A binder for this site had to cover exposed hydrophobic side chains, including a tryptophan, while accommodating the lysines, arginine and aspartate among them. Burying nonpolar surface is generally favorable, but taking water away from a charge is costly unless a partner replaces it. The target was a response regulatory domain-containing protein from Chloroflexota, and the binder was a helical miniprotein of 94 residues.

Target sequence: MVAYGTNRNINELQTVLIISRDVELVSLWETFFEQKNYRVVSEATAVRGLQSAQMLTPALILLNFDGSLPLEEQLEICQSVRLTTDGTLILLAPERDKLEIAKYYRAGVDEYISTPISPMALVIKCVTWLARQDWIVPRRQPIQVFV

Starting binder sequence: MSEEFQERFLRLFSELVPYFPDENDPEDRELLAEFREFLTSPHKDPDEFEKALDLFEKLLDKHDFSSDSSSVEKLFFQVLDGLLDIFEEFRRSQ

Predicted structure:
């Protein structure tokens, strides 16, 4: 979707992508980010989320796992998203031990957040990451790659 | 950064202070002092704004938000909105 504003160029409107089946979280996310002039895309599945990430190159992706997926499948999705886009990748998932969390980061996740979390706190964290991208050289410089 | 931006940060931060944990937490006192020092600094650049965001995230991480704590959530939201507005105004002045 292309949005028009009196004081904004289409090329300056950043896309935020949420991949989640949690309808209440998605609703809050959409309400907040649309008010802040982001292009908001919401997908319920990883497959559609990967397609959207490839097509739209979002500045930020929130990936919400409810814990029903095996860890290896979660890691494959994270890796695929990381390969598709340089956007900030935020992972929301149930509590994990240190070894599992380290695997998320090696897969390319920028921040793992354990559930439960307040939806407003989550949105605030995401906006803070977006503000960093607007001001500085991308933090995913080669030295942050996982090899 | 103009004096208007600096006064805006200070005003927003002052509204949050009464809601932080008590003054006996040395980590909270250090965070508040660092934030105050940032707000009174005459020089702002991208590194200063990143530091402000880091301090804000630390404050955010120390608070346990709930859906019924609307006054504290609203203040954090207003501070973040203010930081974003300042980033946008700084970018436009370039």
């Amino acid at each position: 979707m292309v949005a028009y504003g009196t004081n904004r160029n289409i090329n300056e409107l950043q896309t935020v992508l949420i991949i989640s089946r949690d309808v209440e979280l998605v609703s809050l996310w959409e309400t907040f980010f649309e008010q802040k002039n982001y292009r908001v895309v919401s997908e319920a599945t990883a497959v559609r989320g990967l397609q959207s990430a490839q097509m739209l190159t979002p500045a930020l992706i929130l990936l919400n796992f409810d814990g029903s997926l095996p860890l290896e499948e979660q890691l494959e999705i994270c890796q695929s998203v990381r390969l598709t886009t340089d956007g900030t990748l935020i992972l929301l998932a149930p509590e994990r031990d240190k070894l599992e969390i380290a695997k998320y980061y090696r897969a390319g996740v920028d921040e793992y957040i354990s559930t439960p979390i307040s939806p407003m706190a989550l949105v605030i964290k995401c906006v803070t990451w977006l503000a960093r991208q607007d001001w500085i050289v991308p933090r995913r410089q080669p030295i942050q790659v996982f090899v | 950064m103009s004096e208007e931006f600096q006064e805006r940060f200070l005003r927003l931060f002052s509204e949050l202070v009464p809601y932080f944990p008590d003054e006996n937490d040395p980590e909270d006192r250090e965070l508040l002092a660092e934030f105050r020092e940032f707000l009174t600094s005459p020089h702002k650049d991208p590194d200063e704004f990143e530091k402000a965001l880091d301090l804000f995230e630390k404050l955010l991480d120390k608070h346990d938000f709930s859906s019924d704590s609307s006054s504290v959530e609203k203040l954090f939201f207003q501070v973040l909105d203010g930081l974003l507005d300042i980033f946008e105004e700084f970018r436009r002045s370039q």

Nothing was measured in a lab: all structures and effects came from a computer model's assessment of the complex. At the start, the binder's third and fourth helices lay against the target helix that runs through Met120 and Trp135, and also reached target Phe32 and Lys36. Each variant was made from the working design, meaning the best binder so far, and compared with it.

The first variant changed binder Leu53 to Tyr, in helix 3, where the leucine had rested against target Thr128, Ala131 and Arg132. Predicted binding was improved, and the swap was kept. The tyrosine stayed on target Ala131 and Arg132 but left Thr128, and the binder shifted. Binder Pro46 and Phe77 gained backbone hydrogen bonds to target Trp135 and Lys36, respectively, while binder Lys74 replaced Glu73 against target Met120. The larger side chain may have helped by reseating the whole binder.

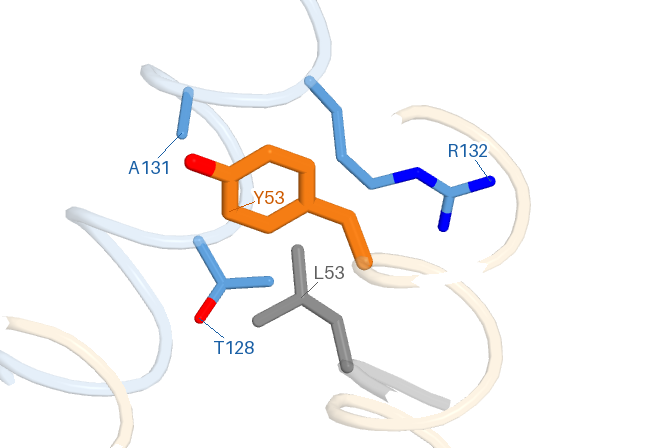
Binder Leu53 to Tyr, with the old side chain in gray, the new one in orange and target Thr128, Ala131 and Arg132 in blue. The close-ups each come from a single predicted structure, whose polar contacts are dashed; the description keeps to bonds found in a majority of the models.

Binder Tyr53 to Phe removed the hydroxyl from the ring lying on target Ala131 and Arg132. The predicted effect was negative, so tyrosine stayed. The phenylalanine touched target Thr128 and Ala131, and the binder moved again, losing the hydrogen bonds from its Pro46 to target Trp135 and from its Glu73 to target Ser118. In this sequence, the hydroxyl seemed to favor the better seating, although it had no evident hydrogen-bond partner on the target.

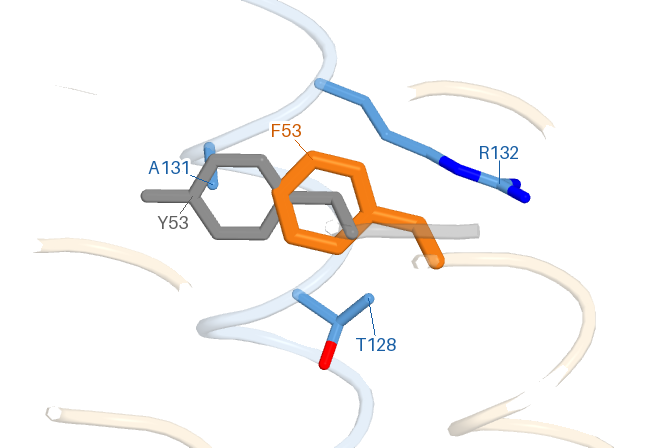
Binder Tyr53 to Phe, beside target Thr128, Ala131 and Arg132.

The next variant combined Pro46 to Lys and Glu57 to Asp in binder helix 3 with Asp81 to Gly and Phe87 to Lys in helix 4. The proline and phenylalanine had both touched target Trp135. The glutamate had lain on target Thr128 and formed a salt bridge with Arg132, and the aspartate had paired with target Lys36. Together the swaps were predicted to stabilize the complex, and all four entered the working design.

Both new lysines lay against target Trp135, and binder Lys87 added a salt bridge to target Asp134 and a hydrogen bond to the backbone of target Ala131. Lysine can suit such a spot because its hydrocarbon stem covers a ring while its charged tip reaches polar partners. Binder Asp57 and Gly81 only grazed the target, and binder Leu84 gained contact with target Lys36. The new interactions may have outweighed the lost salt bridges, but no single swap could be credited.

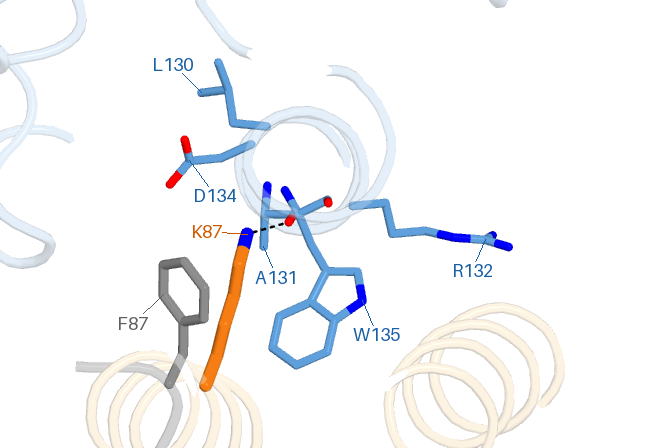
Binder Phe87 to Lys, with target Leu130, Ala131, Arg132, Asp134 and Trp135.

Binder Glu50 to Leu altered a helix 3 residue that had originally paired with target Arg132 but by now touched only target Ile136. Predicted binding was improved, and the leucine was carried forward. It settled against target Arg132 and Trp135. A nonpolar side chain probably covered the arginine's stem and the tryptophan's ring better than a carboxylate that no longer had a partner there.

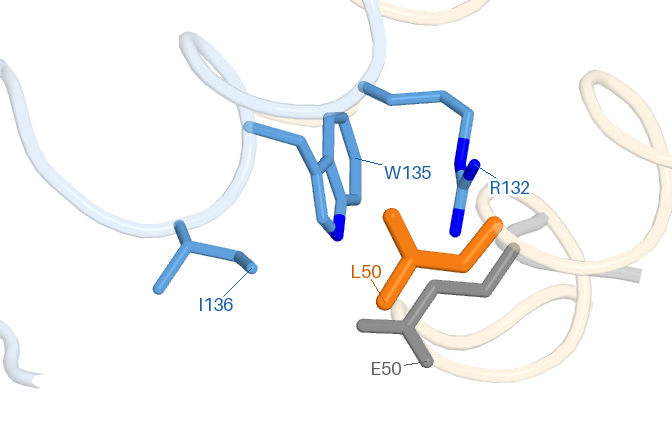
Binder Glu50 to Leu, near target Arg132, Trp135 and Ile136.

Another variant made four binder swaps: Leu50 to Met and Phe56 to Met in helix 3, Ser66 to Val in the following loop, and Glu73 to Thr in helix 4. On the target, the leucine had touched Arg132 and Trp135, the phenylalanine Ile124 and the serine Pro116, while the glutamate had hydrogen-bonded to Ser118. The predicted effect was strongly negative, and the variant was dropped. The binder could no longer be placed reliably, so there were no new contacts to interpret. Disturbing several parts of the interface at once may have been too much.

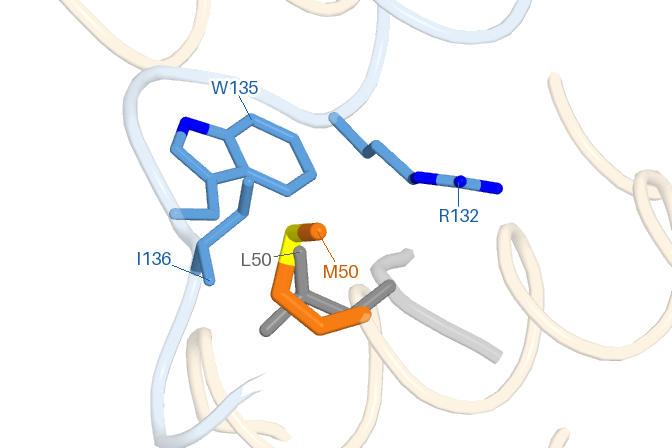
Binder Leu50 to Met, with target Arg132, Trp135 and Ile136.

Binder Phe49 to Ile was then paired with Glu73 to Gln. The first replaced a helix 3 ring that lay on target Trp135, and the second neutralized the hydrogen-bond partner of target Ser118. Predicted binding was greatly reduced, and neither swap was kept. Again the binder's position was uncertain. Isoleucine lacks a flat aromatic face, and glutamine generally accepts hydrogen bonds more weakly than glutamate, so either could have contributed. Both this variant and the preceding one had replaced binder Glu73, which suggested a role for it without isolating one.

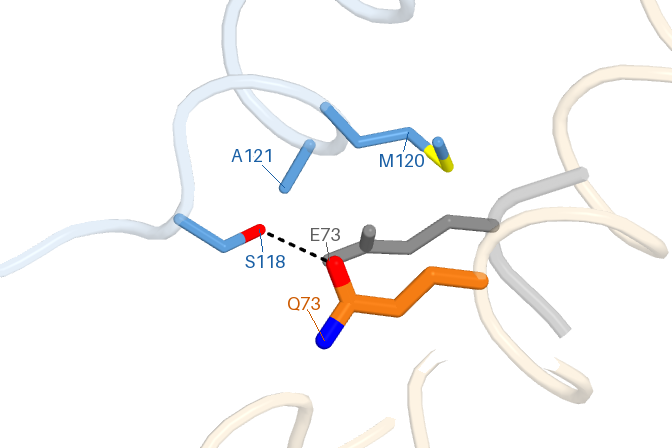
Binder Glu73 to Gln, near target Ser118, Met120 and Ala121.

Binder Phe49 to Lys changed the same neighbor of target Trp135, this time alone. It was predicted to destabilize the complex, and phenylalanine remained. The lysine still touched the tryptophan, and binder Lys87 gained packing against target Asp134. However, binder Tyr53 lost target Arg132, and in the loop binder Phe65 lost its backbone hydrogen bond to target Ser118 while binder Ser66 left target Pro116. The aromatic ring may have helped hold the binder at an angle that kept its distant loop engaged.

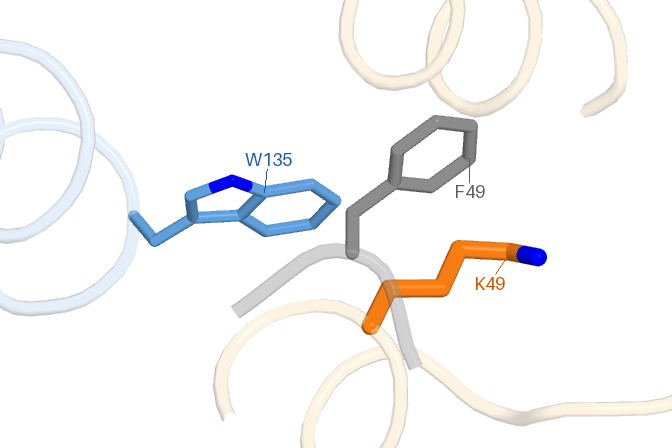
Binder Phe49 to Lys, beside target Trp135.

Lys51 to Ser in helix 3 and Ser71 to Lys in helix 4 changed two binder residues that had made no consistent contact with the target. The predicted effect was large and negative, and the working design stood. No dependable arrangement of the complex emerged, and the contacts did not explain why. An effect on the binder's own helices or charge distribution was possible.

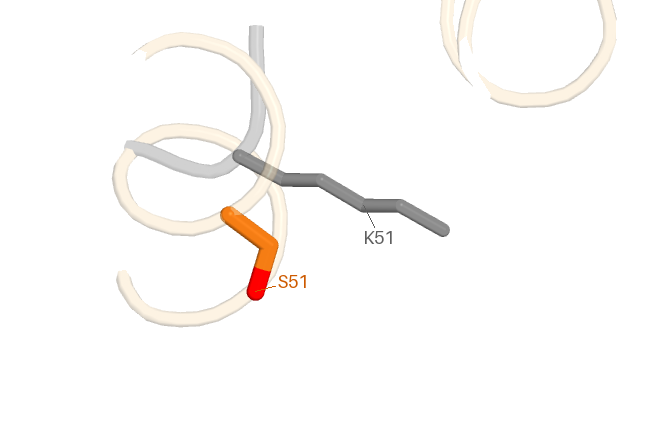
Binder Lys51 to Ser, with no target residue near enough to show.

Binder Tyr53 to Phe was tried again, now with Lys74 to Val in helix 4. The tyrosine had been touching target Ala131 and Arg132, and the lysine target Met120. Predicted binding was improved, and both swaps joined the working design. Each new residue kept its predecessor's partners, and binder Glu73 regained contact with target Met120. Valine plausibly made a better nonpolar neighbor for methionine. Yet it was never tested alone, and other positions had changed since phenylalanine first proved unfavorable, so either the companion swap or the new background could have explained the difference.

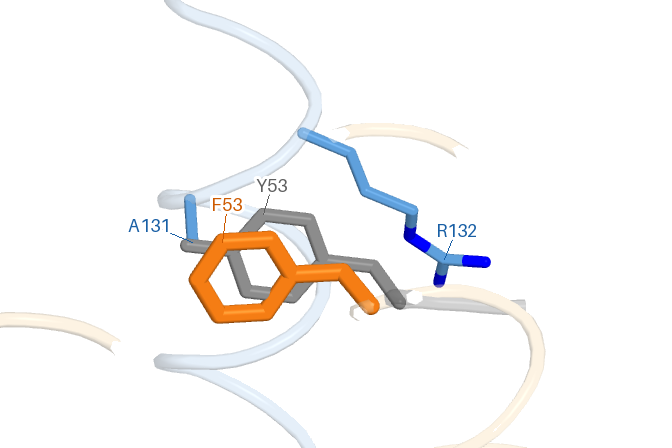
Binder Tyr53 to Phe, against target Ala131 and Arg132.

The next variant carried binder Lys46 to Tyr, Phe49 to Trp, Leu50 to Asp and Phe77 to His. The first three residues had gathered around target Trp135, with the lysine hydrogen-bonded to its backbone and the leucine also touching target Arg132 and Ile136. Binder Phe77, in helix 4, had nestled among target Phe32, Gln35, Lys36, Met120 and Ile124. The set was predicted to destabilize the complex severely and was discarded.

The binder adopted a different orientation in which its positions 46, 49 and 50 had no lasting target contact. Binder His77 lay on target Ile124 and Val127 and hydrogen-bonded to Thr128. A charge beside the tryptophan and a polar ring in a largely hydrophobic pocket were both plausible causes, though the four swaps could not be separated.

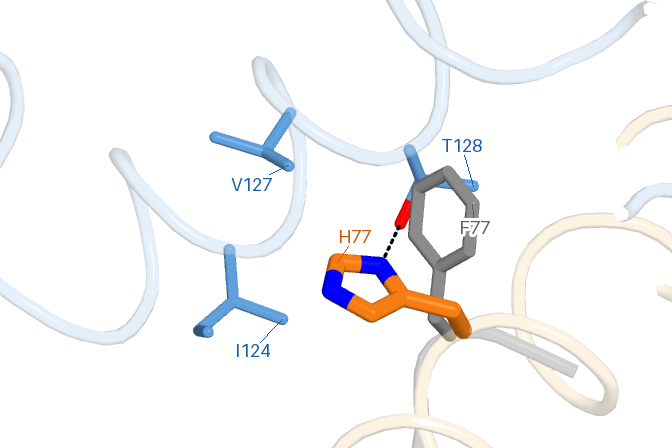
Binder Phe77 to His, with the old binder overlaid on the new pose beside target Ile124, Val127 and Thr128.

Phe53 to Leu, Asp57 to Ser and Asp61 to Glu in binder helix 3 came together with Phe90 to Met in helix 4. On the target, the old residues had met Ala131 and Arg132, Thr128, Lys125 through a salt bridge, and Trp135, respectively. Predicted binding was sharply reduced, and none was retained. Binder Leu53 moved to target Thr128, the serine only brushed target Ile124, and the glutamate made no salt bridge, although the methionine still reached the tryptophan.

The binder had shifted, so that its Phe76 met target Met120 and its Phe77 reached target Leu28 and Val123. Meanwhile binder Phe56, Leu60 and Phe65 lost their respective links to target Ile124, Lys125 and Ser118. These modest-looking swaps may jointly have upset the alignment of helix 3.

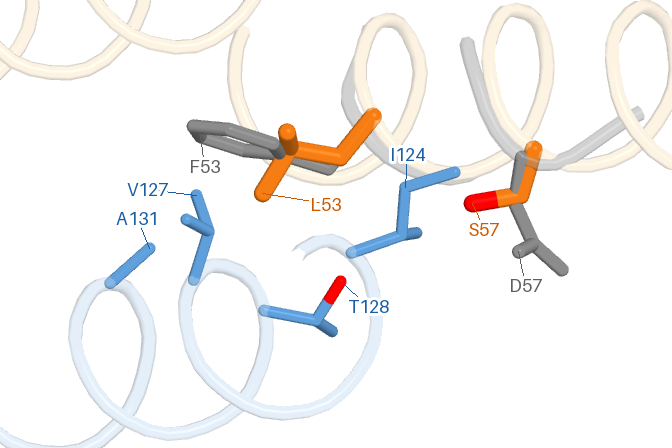
Binder Phe53 to Leu and Asp57 to Ser, with the old binder overlaid on the new pose near target Ile124, Val127, Thr128 and Ala131.

Binder Tyr19 to Glu changed a helix 1 residue with no regular partner on the target. The predicted effect was negative, so tyrosine was retained. The glutamate had no target partner either, leaving the result unexplained by contacts. The ring may have supported the binder's own fold.

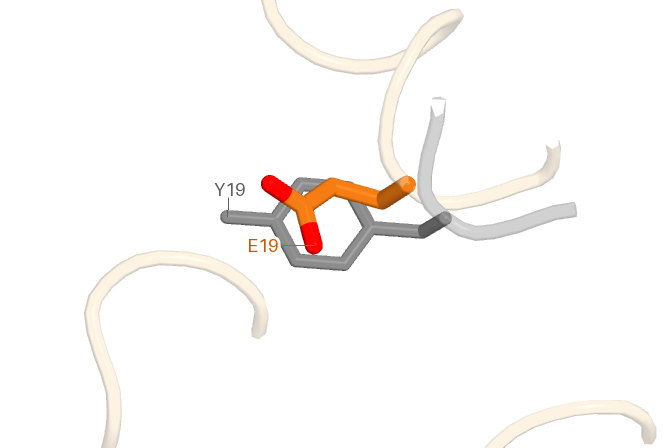
Binder Tyr19 to Glu, with no target residue within drawing range.

Glu3 to Pro in binder helix 1 was combined with Phe65 to Ala in the loop between helices 3 and 4. The glutamate had not engaged the target, whereas the phenylalanine had rested on target Ala121 and shared a backbone hydrogen bond with Ser118. Predicted binding was reduced, and the pair was set aside. Neither new residue held a contact. Binder Ser66 and Glu73 came away from target Pro116 and Met120, and binder Lys87 lost its hydrogen bond to target Ala131. The ring probably helped position the loop's backbone, although the proline could also have contributed.

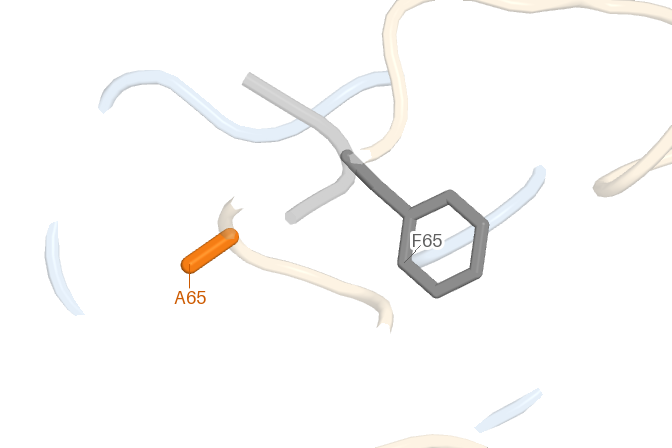
Binder Phe65 to Ala, with the old binder overlaid on the new pose and no target residue close enough to draw.

Binder Pro21 to Lys replaced a loop residue that had no persistent contact with the target. It was predicted to destabilize the complex, and proline stayed. The lysine did not engage the target, but binder Ser66 and Glu73 again lost their packing on target Pro116 and Met120, and binder Asp61 came near the similarly charged target Glu111. Losing proline's rigidity may have altered the interface indirectly.

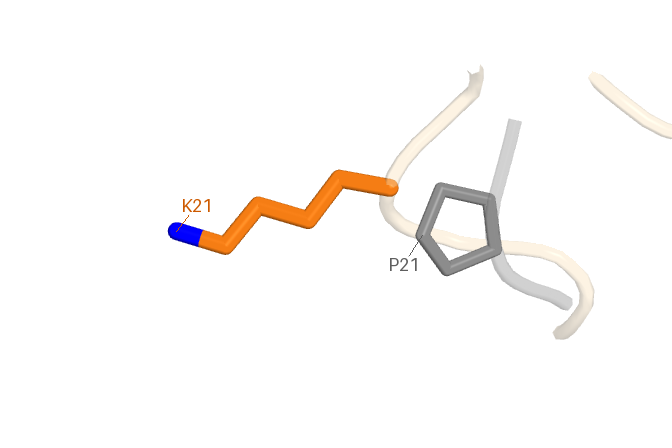
Binder Pro21 to Lys, with no target residue nearby to show.

Binder Leu84 to Asn put a polar amide in helix 4 where leucine had touched target Lys36 and Val127. Predicted binding was greatly reduced, and the swap was rejected. The asparagine only skimmed target Tyr38, Val127 and Ala131. Binder Phe53 and Asp57 gained target Trp135 and Arg132, respectively, but binder Leu50 lost that arginine, the loop lost its links to target Ser118 and Pro116, and binder Asp61 again approached target Glu111. The leucine likely provided a hydrophobic support on which other contacts depended.

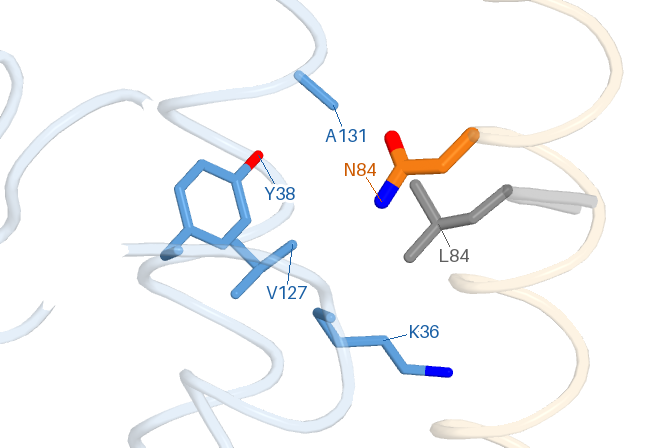
Binder Leu84 to Asn, among target Lys36, Tyr38, Val127 and Ala131.

The best design overall was the one produced by Tyr53 to Phe with Lys74 to Val. Relative to the start, it carried Pro46 to Lys, Glu50 to Leu, Leu53 to Phe, Glu57 to Asp, Lys74 to Val, Asp81 to Gly and Phe87 to Lys. Its predicted binding was greatly improved, and its interface was modelled with confidence.

Final binder sequence: MSEEFQERFLRLFSELVPYFPDENDPEDRELLAEFREFLTSPHKDKDEFLKAFDLFDKLLDKHDFSSDSSSVEVLFFQVLGGLLDIKEEFRRSQ

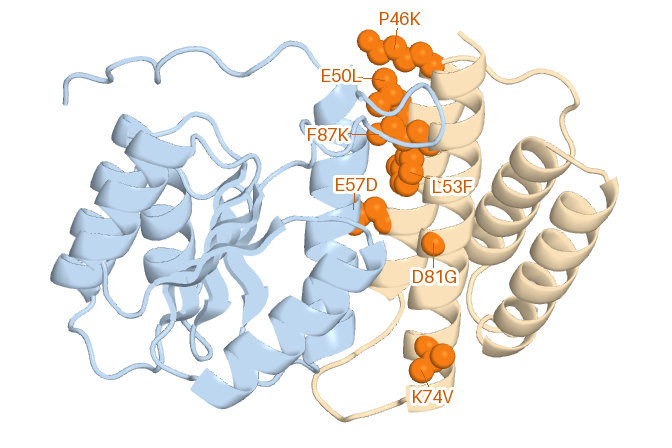
The final complex, with the target in pale blue, the binder in pale orange and side chains that differ from the start as orange spheres.

The predictions favored a binder that surrounded target Trp135 with rings and hydrocarbon. Single swaps supported phenylalanine over lysine at binder position 49 and leucine over glutamate at 50, while binder Lys46, Lys87 and Phe90 filled out the cluster, with Lys87 also pairing with target Asp134. Binder position 53 did best with an aromatic ring against target Ala131 and Arg132, though the choice of tyrosine or phenylalanine remained dependent on what accompanied it.

Along the rest of the site, the favored design placed hydrophobic binder Phe56, Leu60, Val74, Phe77, Leu80 and Leu84 over target Met120, Ile124 and Val127, with the clearest evidence for Leu84. Binder Asp54 and Asp61 paired with target Arg132 and Lys125, and binder Phe65 and Glu73 hydrogen-bonded to target Ser118. The predictions argued against short polar side chains in the hydrophobic patches, against loosening the loop near target Ser118, and against assuming that binder residues outside the interface, such as Tyr19 and Pro21, were free to change.